User: I'm looking at a glutathione transferase from Pseudomonadota. Which part of its surface does the 65-residue binder cover?

Expert: A mostly greasy patch on its helices, built from Phe111, Leu114, Phe118, Met124, Leu125 and Phe128. Beside it lie loops carrying positive charge: Arg34, Arg40 and Lys53. The binder lays its helix 1 and helix 3 across both areas. Every structure and binding outcome we discuss is a computer prediction, not a measurement.

User: Here are the sequences, numbered along each chain.
Target: MSIVLHHLEYSRSTRIIWLLEELGTPYEMVRHQRDPQTFRAPPALKDVHPLSKAPTVIIDGHCMVESGAIIEYLIERYGSDTLAPANAKDRPAYLEWLHFAEGTMSSPIIFTALAPRFGGLGPMLGGFLGAEVVKLLDHVEAAVTGPEFLVGDRLSGADIHMAYLLEVASASKLLENRPALAAYLQRLRDRPAYAKSIELGGPMIFAAMGG
Starting binder: MSKKFTDDEIVRAAFRIAQALLGLSEDEREAIFDRVERETGHPDPEEVRETLEILVAIYDFIDDF
That starting binder is the first baseline. For round one, say whether V11I and F15L on helix 1, with D60G on helix 3, hurt or help binding to the target.

Expert: They hurt, by a large predicted margin, so the baseline stays. Ile11 still touches Met124, Leu125 and Phe128, Leu15 still touches Phe111 and Phe128, and residue 60 keeps its backbone hydrogen bond to Arg40. The contacts don't explain the drop. Glycine's flexibility might loosen helix 3, but the three substitutions aren't separated.

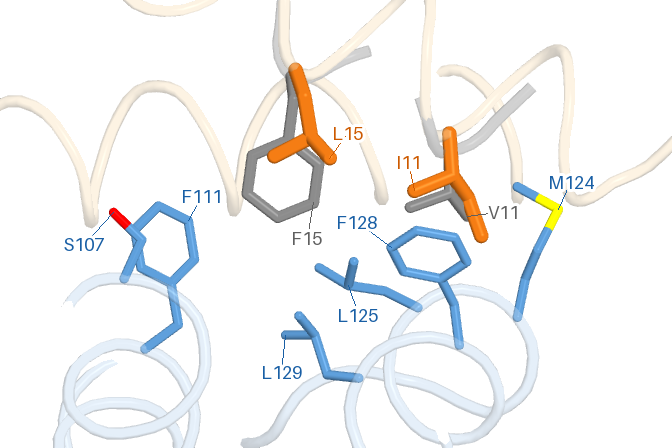
V11I and F15L, with the old side chains gray, the new ones orange, and target residues including Phe111, Met124 and Phe128 blue. These views use one predicted model apiece and draw its polar contacts as dashes; the text follows the consensus of the predictions, so the two can differ.

User: Round two puts I10N and F15Y on helix 1 and L55F on helix 3. Which direction does the affinity move?

Expert: Downward, and far, in the prediction; the baseline stays. Ile10 had packed against Met124, Phe15 against Phe111 and Phe128, and Leu55 against Phe111 and Leu125. With the substitutions, the model can't place these residues with confidence. Polar asparagine probably suits the greasy Met124 poorly, though the blame can't be divided.

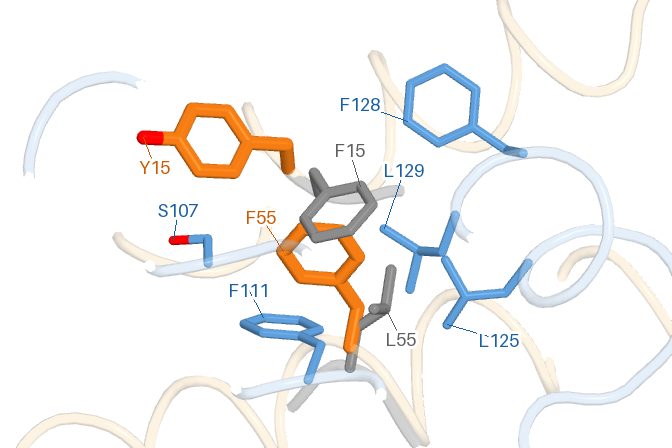
F15Y and L55F near the target's Phe111, Leu125 and Phe128.

User: In round three I'm planning to introduce I58L and F61V, both on helix 3. What happens to binding?

Expert: Predicted binding increases, so both substitutions join the baseline. Leu58 keeps its predecessor's contacts with Phe111, Leu114 and Phe118. Val61 gives up Leu114, Arg117, Phe118 and Phe206 and rests on Arg40 instead. Nearby, Ile54 gains Leu121 and Leu125. Perhaps the smaller valine lets the helix settle better, but the pair is untested separately.

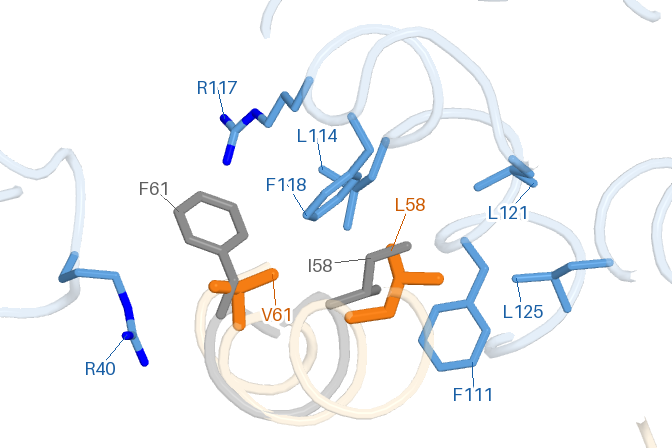
I58L and F61V beside the target's Arg40, Phe111, Leu114 and Phe118.

User: Round four: V11L and F15R on helix 1, V61L on helix 3. How does this set change affinity?

Expert: It probably lowers it, and the baseline stays. Leu11 holds all of valine's contacts, and Leu61 keeps Arg40 while adding Leu114 and Phe118. Arg15, however, keeps only Phe128, losing Phe111 and Leu125. A charged side chain is likely a poor match for that greasy surface.

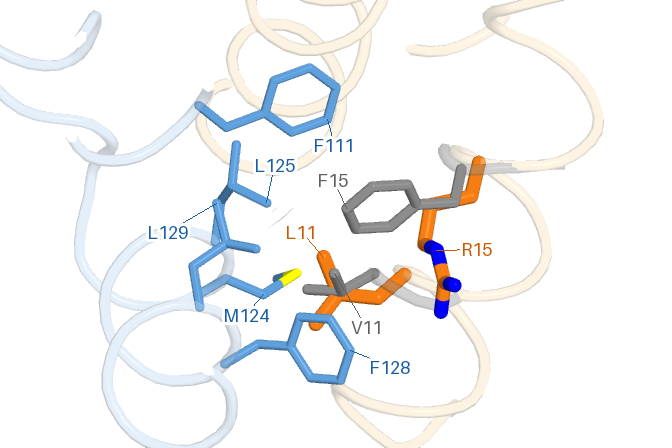
V11L and F15R facing the target's Phe111, Met124, Leu125 and Phe128.

User: Round five trims two neighbours on helix 1, I10V and V11A. Is binding impaired?

Expert: Yes, severely impaired, by prediction; the baseline stays. Val10 still packs on Met124, but Ala11 reaches only Phe128, where Val11 also covered Met124 and Leu125. Alanine is probably too small to fill that space.

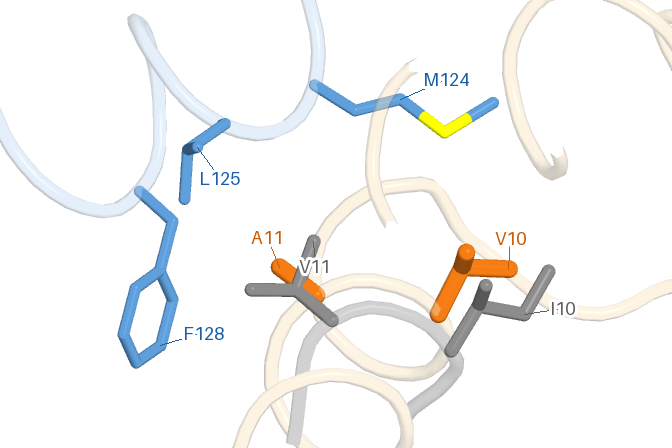
I10V and V11A near the target's Met124, Leu125 and Phe128.

User: Round six has D8Y and R12K on helix 1 and E47M on helix 3. Would you expect them to loosen this binder's hold?

Expert: Yes, the predicted hold loosens, and the baseline stays. Tyr8 keeps Phe128, while Lys12 loses its steady contact with that residue. Met47 still packs on Pro123 and Met124 but can't replace the hydrogen bond from Glu47's side chain to Met124's backbone. That lost polar contact may contribute.

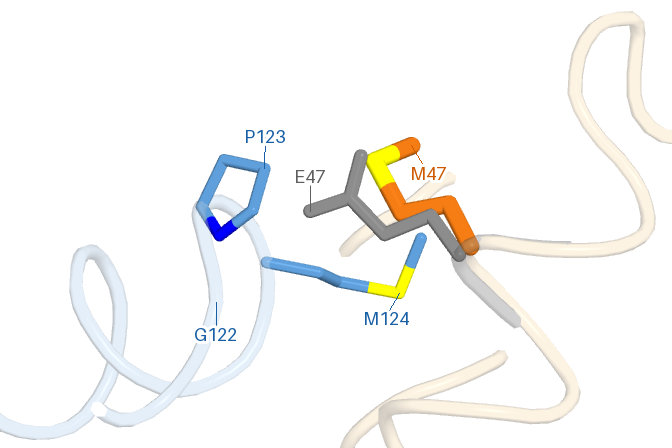
E47M beside the target's Gly122, Pro123 and Met124.

User: Round seven stays on helix 3 with L58M and D63R. Say whether they hurt or help.

Expert: They're predicted to hurt, so the baseline stays. Met58 retains Phe111, Leu114 and Phe118. Asp63 had a salt bridge with Lys53; Arg63 loses it and sits near Arg40. Putting positive charge beside positive charge is the likelier problem.

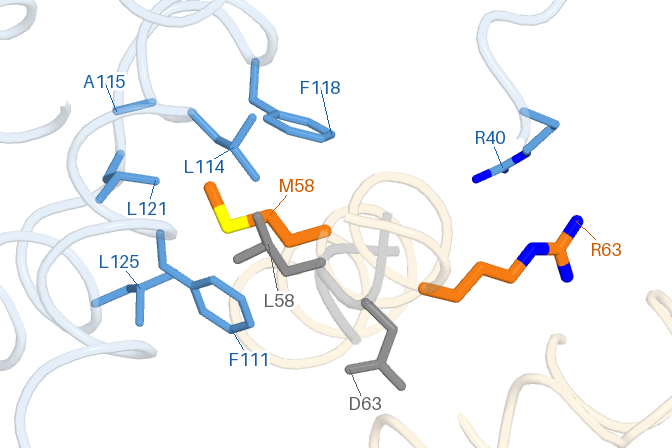
L58M and D63R, with the target's Arg40, Phe111, Leu114 and Phe118 among the residues drawn.

User: Round eight pairs D7E on helix 1 with D64Y at the end of helix 3. Which direction does affinity move?

Expert: Downward, according to the model; the baseline stays. Glu7 still packs on Met124. Tyr64 keeps its backbone hydrogen bond to Arg34 and its packing on Arg40 and Ala41, but trades the salt bridge with Arg40 for a hydrogen bond. Losing the negative charge there probably costs something.

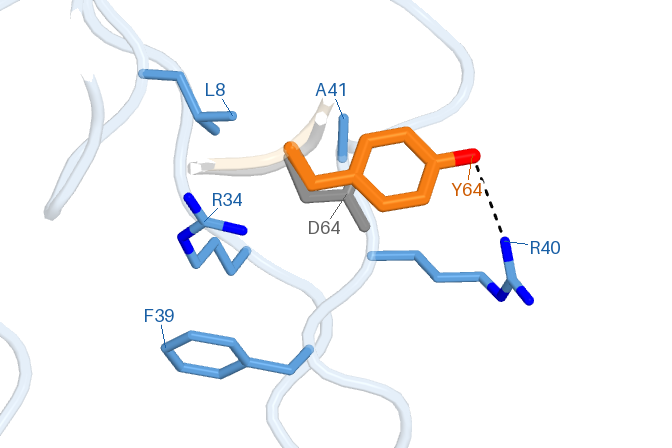
D64Y among the target's Arg34, Phe39, Arg40 and Ala41.

User: For round nine I'm planning E47Y and L55K on helix 3. What happens to binding?

Expert: Predicted binding decreases sharply, and the baseline stays. Glu47 had gripped Pro123 and Met124, and Leu55 had packed on Phe111 and Leu125. Neither replacement is placed confidently. Lysine's charge is likely unwelcome on Leu55's greasy surface, but Tyr47 may share the blame.

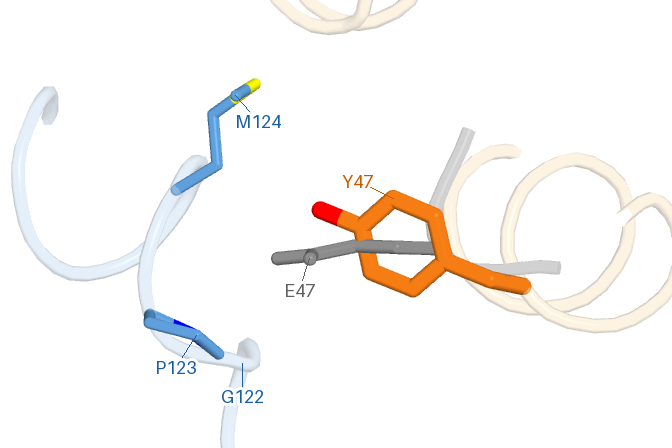
E47Y near the target's Gly122, Pro123 and Met124.

User: Round ten substitutes three residues late in helix 3: I62Y, D63E and D64E. How does that change affinity?

Expert: It probably leaves it unchanged, so the baseline stays without them. Tyr62 keeps Ser107, Ile110 and Phe111 and adds hydrogen bonds with Arg12 and Ser106. Glu63 holds the Lys53 salt bridge, and Glu64 holds Arg40 while adding one with Arg34. The extra contacts bring no predicted gain; the contacts alone don't say why.

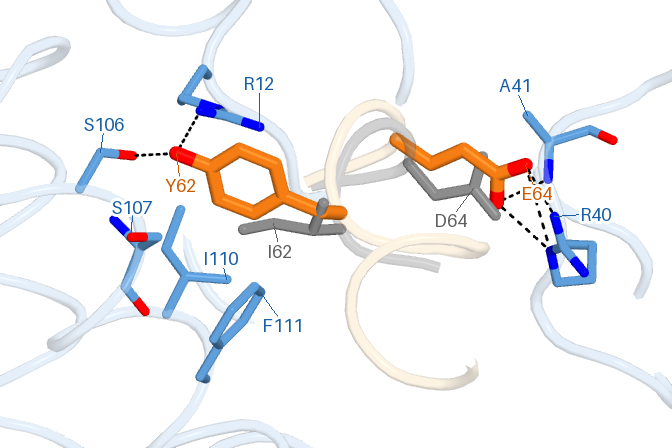
I62Y and D64E near the target's Arg12, Arg40, Ser107 and Phe111.

User: Round eleven: L58F, V61S and D63E, again on helix 3. Is binding impaired?

Expert: Yes, badly, in the prediction; the baseline stays. Phe58 keeps leucine's contacts and adds Ala115 and Leu121. Ser61 loses Arg40 and only grazes Leu114 and Phe118, while Glu63 loses Lys53, which it held in round ten. Small, polar serine probably offers too little packing, but bulky Phe58 isn't cleared.

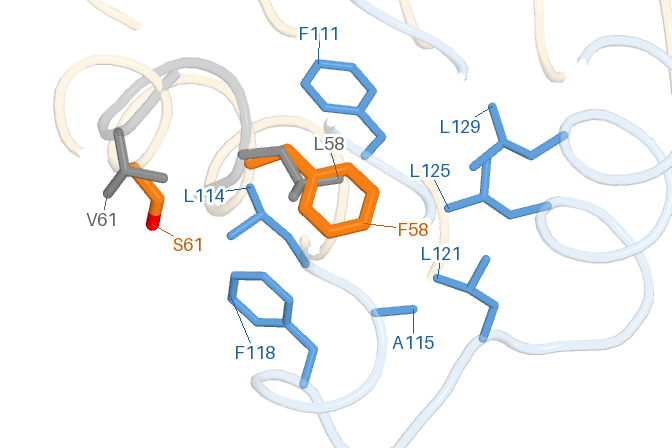
L58F and V61S near the target's Phe111, Leu114, Ala115 and Phe118.

User: Round twelve makes two mild changes on helix 1, D7E and I10V. Would they loosen the hold?

Expert: Yes, the model expects it to loosen, and the baseline stays. Both new residues still pack on Met124, as their predecessors do. The only listed loss is Val48's contact with Met124, over on helix 3. That hardly explains the result.

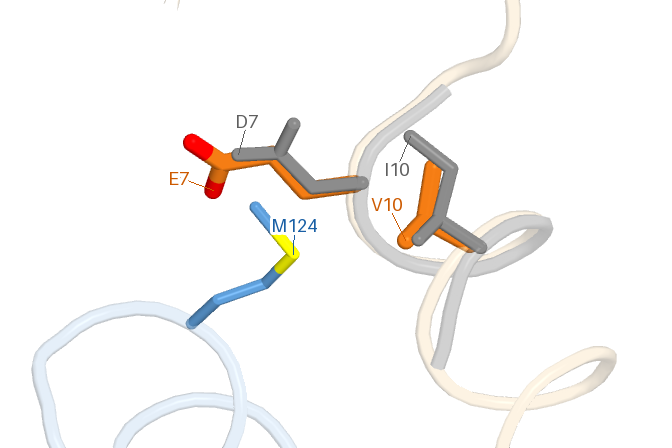
D7E and I10V beside the target's Met124.

User: Round thirteen combines D7E on helix 1 with E47F and I54N on helix 3. Hurt or help?

Expert: Hurt, with a large predicted loss; the baseline stays. Glu7 keeps Met124. Phe47 keeps Pro123 and Met124 but lacks glutamate's hydrogen bond to Met124's backbone. Asn54 gains a hydrogen bond to Leu121's backbone yet loses Leu125. Swapping greasy isoleucine for polar asparagine is a plausible cost, though not an isolated one.

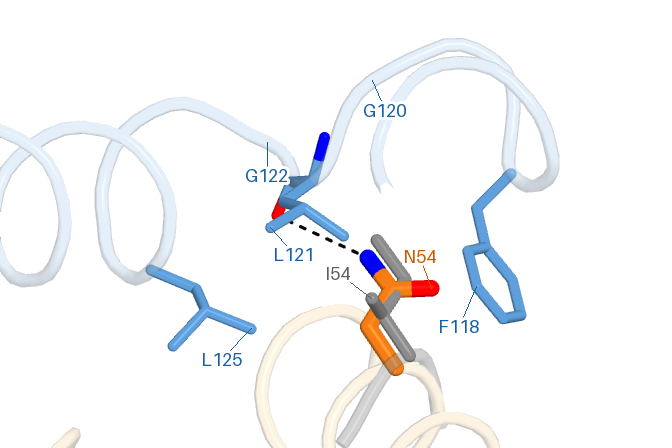
I54N near the target's Gly120, Leu121 and Leu125.

User: Round fourteen spreads out: D7Q on helix 1, D63G on helix 3 and F65M at the chain's end. Which direction does affinity move?

Expert: Steeply downward, by prediction, so the baseline stays. Gln7 keeps Met124, but Gly63 has no side chain to hold Lys53. Met65 retains Leu114 and its backbone pairing with Arg12, gains Ile110, and loses Arg34, Phe39 and a backbone hydrogen bond to Tyr164. The missing charge at 63 may matter, among other losses.

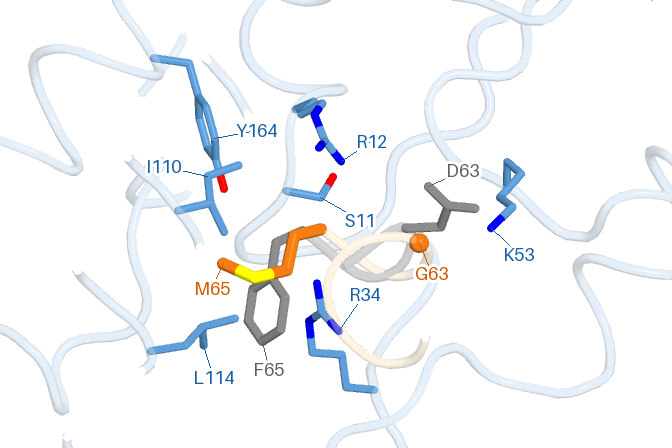
D63G and F65M near the target's Arg34, Lys53, Ile110 and Tyr164.

User: In round fifteen I'm planning K3S in the leading loop, plus E50N and T51V on helix 3. What happens to binding?

Expert: Predicted binding increases, and all three join the baseline. Residues 3 and 50 have no steady target contact before or after. Thr51 only brushes Met124 and Leu125, whereas Val51 packs properly on Met124. Greasy valine probably suits methionine better, although the other two substitutions could also contribute.

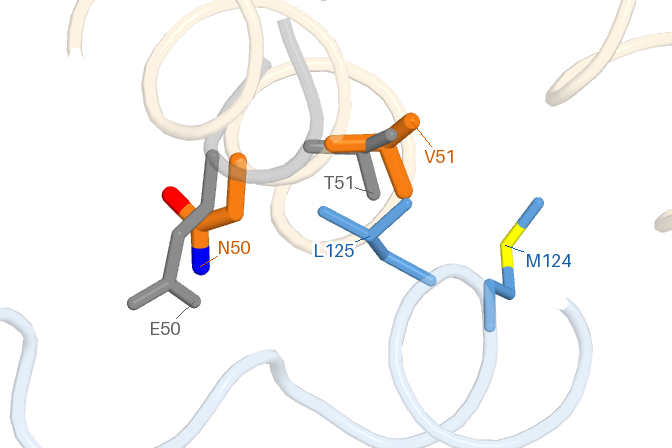
E50N and T51V, with the target's Met124 and Leu125.

User: So where does that leave the design?

Expert: The round fifteen design is the overall best, predicted to bind far better than the start. It carries K3S, E50N, T51V, I58L and F61V.
Final binder: MSSKFTDDEIVRAAFRIAQALLGLSEDEREAIFDRVERETGHPDPEEVRNVLEILVALYDVIDDF

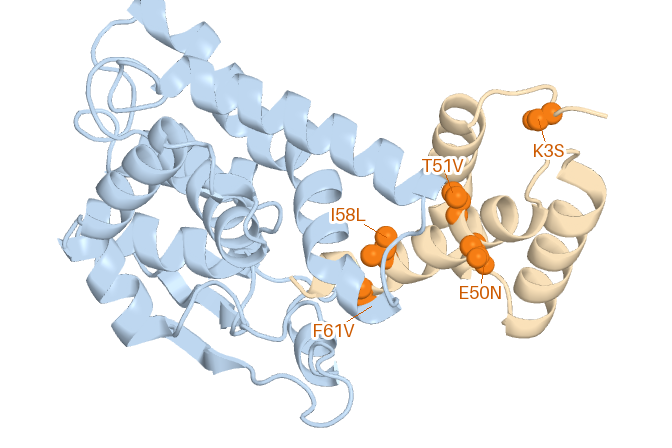
The whole final complex, target pale blue and binder pale orange, with the side chains that differ from the start as orange spheres.

User: What does this target want from a binder?

Expert: The predictions favor greasy side chains at 10, 11, 15, 54, 55 and 58, facing the patch from Phe111 to Phe128. Size seems to matter: keep valine at 11, phenylalanine at 15 and leucine at 58, since every alternative tried from the current baseline sits in a losing set. Valine also looks best at 51 and 61.

Keep Glu47, which both packs and hydrogen-bonds at Met124. Keep negative charge at 63 and 64 for Lys53 and Arg40; glutamate at both is tolerated in one set, though Glu63 also appears in a losing one. Keep Phe65 at the end.

Avoid charged or polar residues in the greasy core, and positive charge near Arg40. Even mild changes at 7 and 10 appear only in losing sets. Most substitutions were tested together, so these are leanings, not proofs.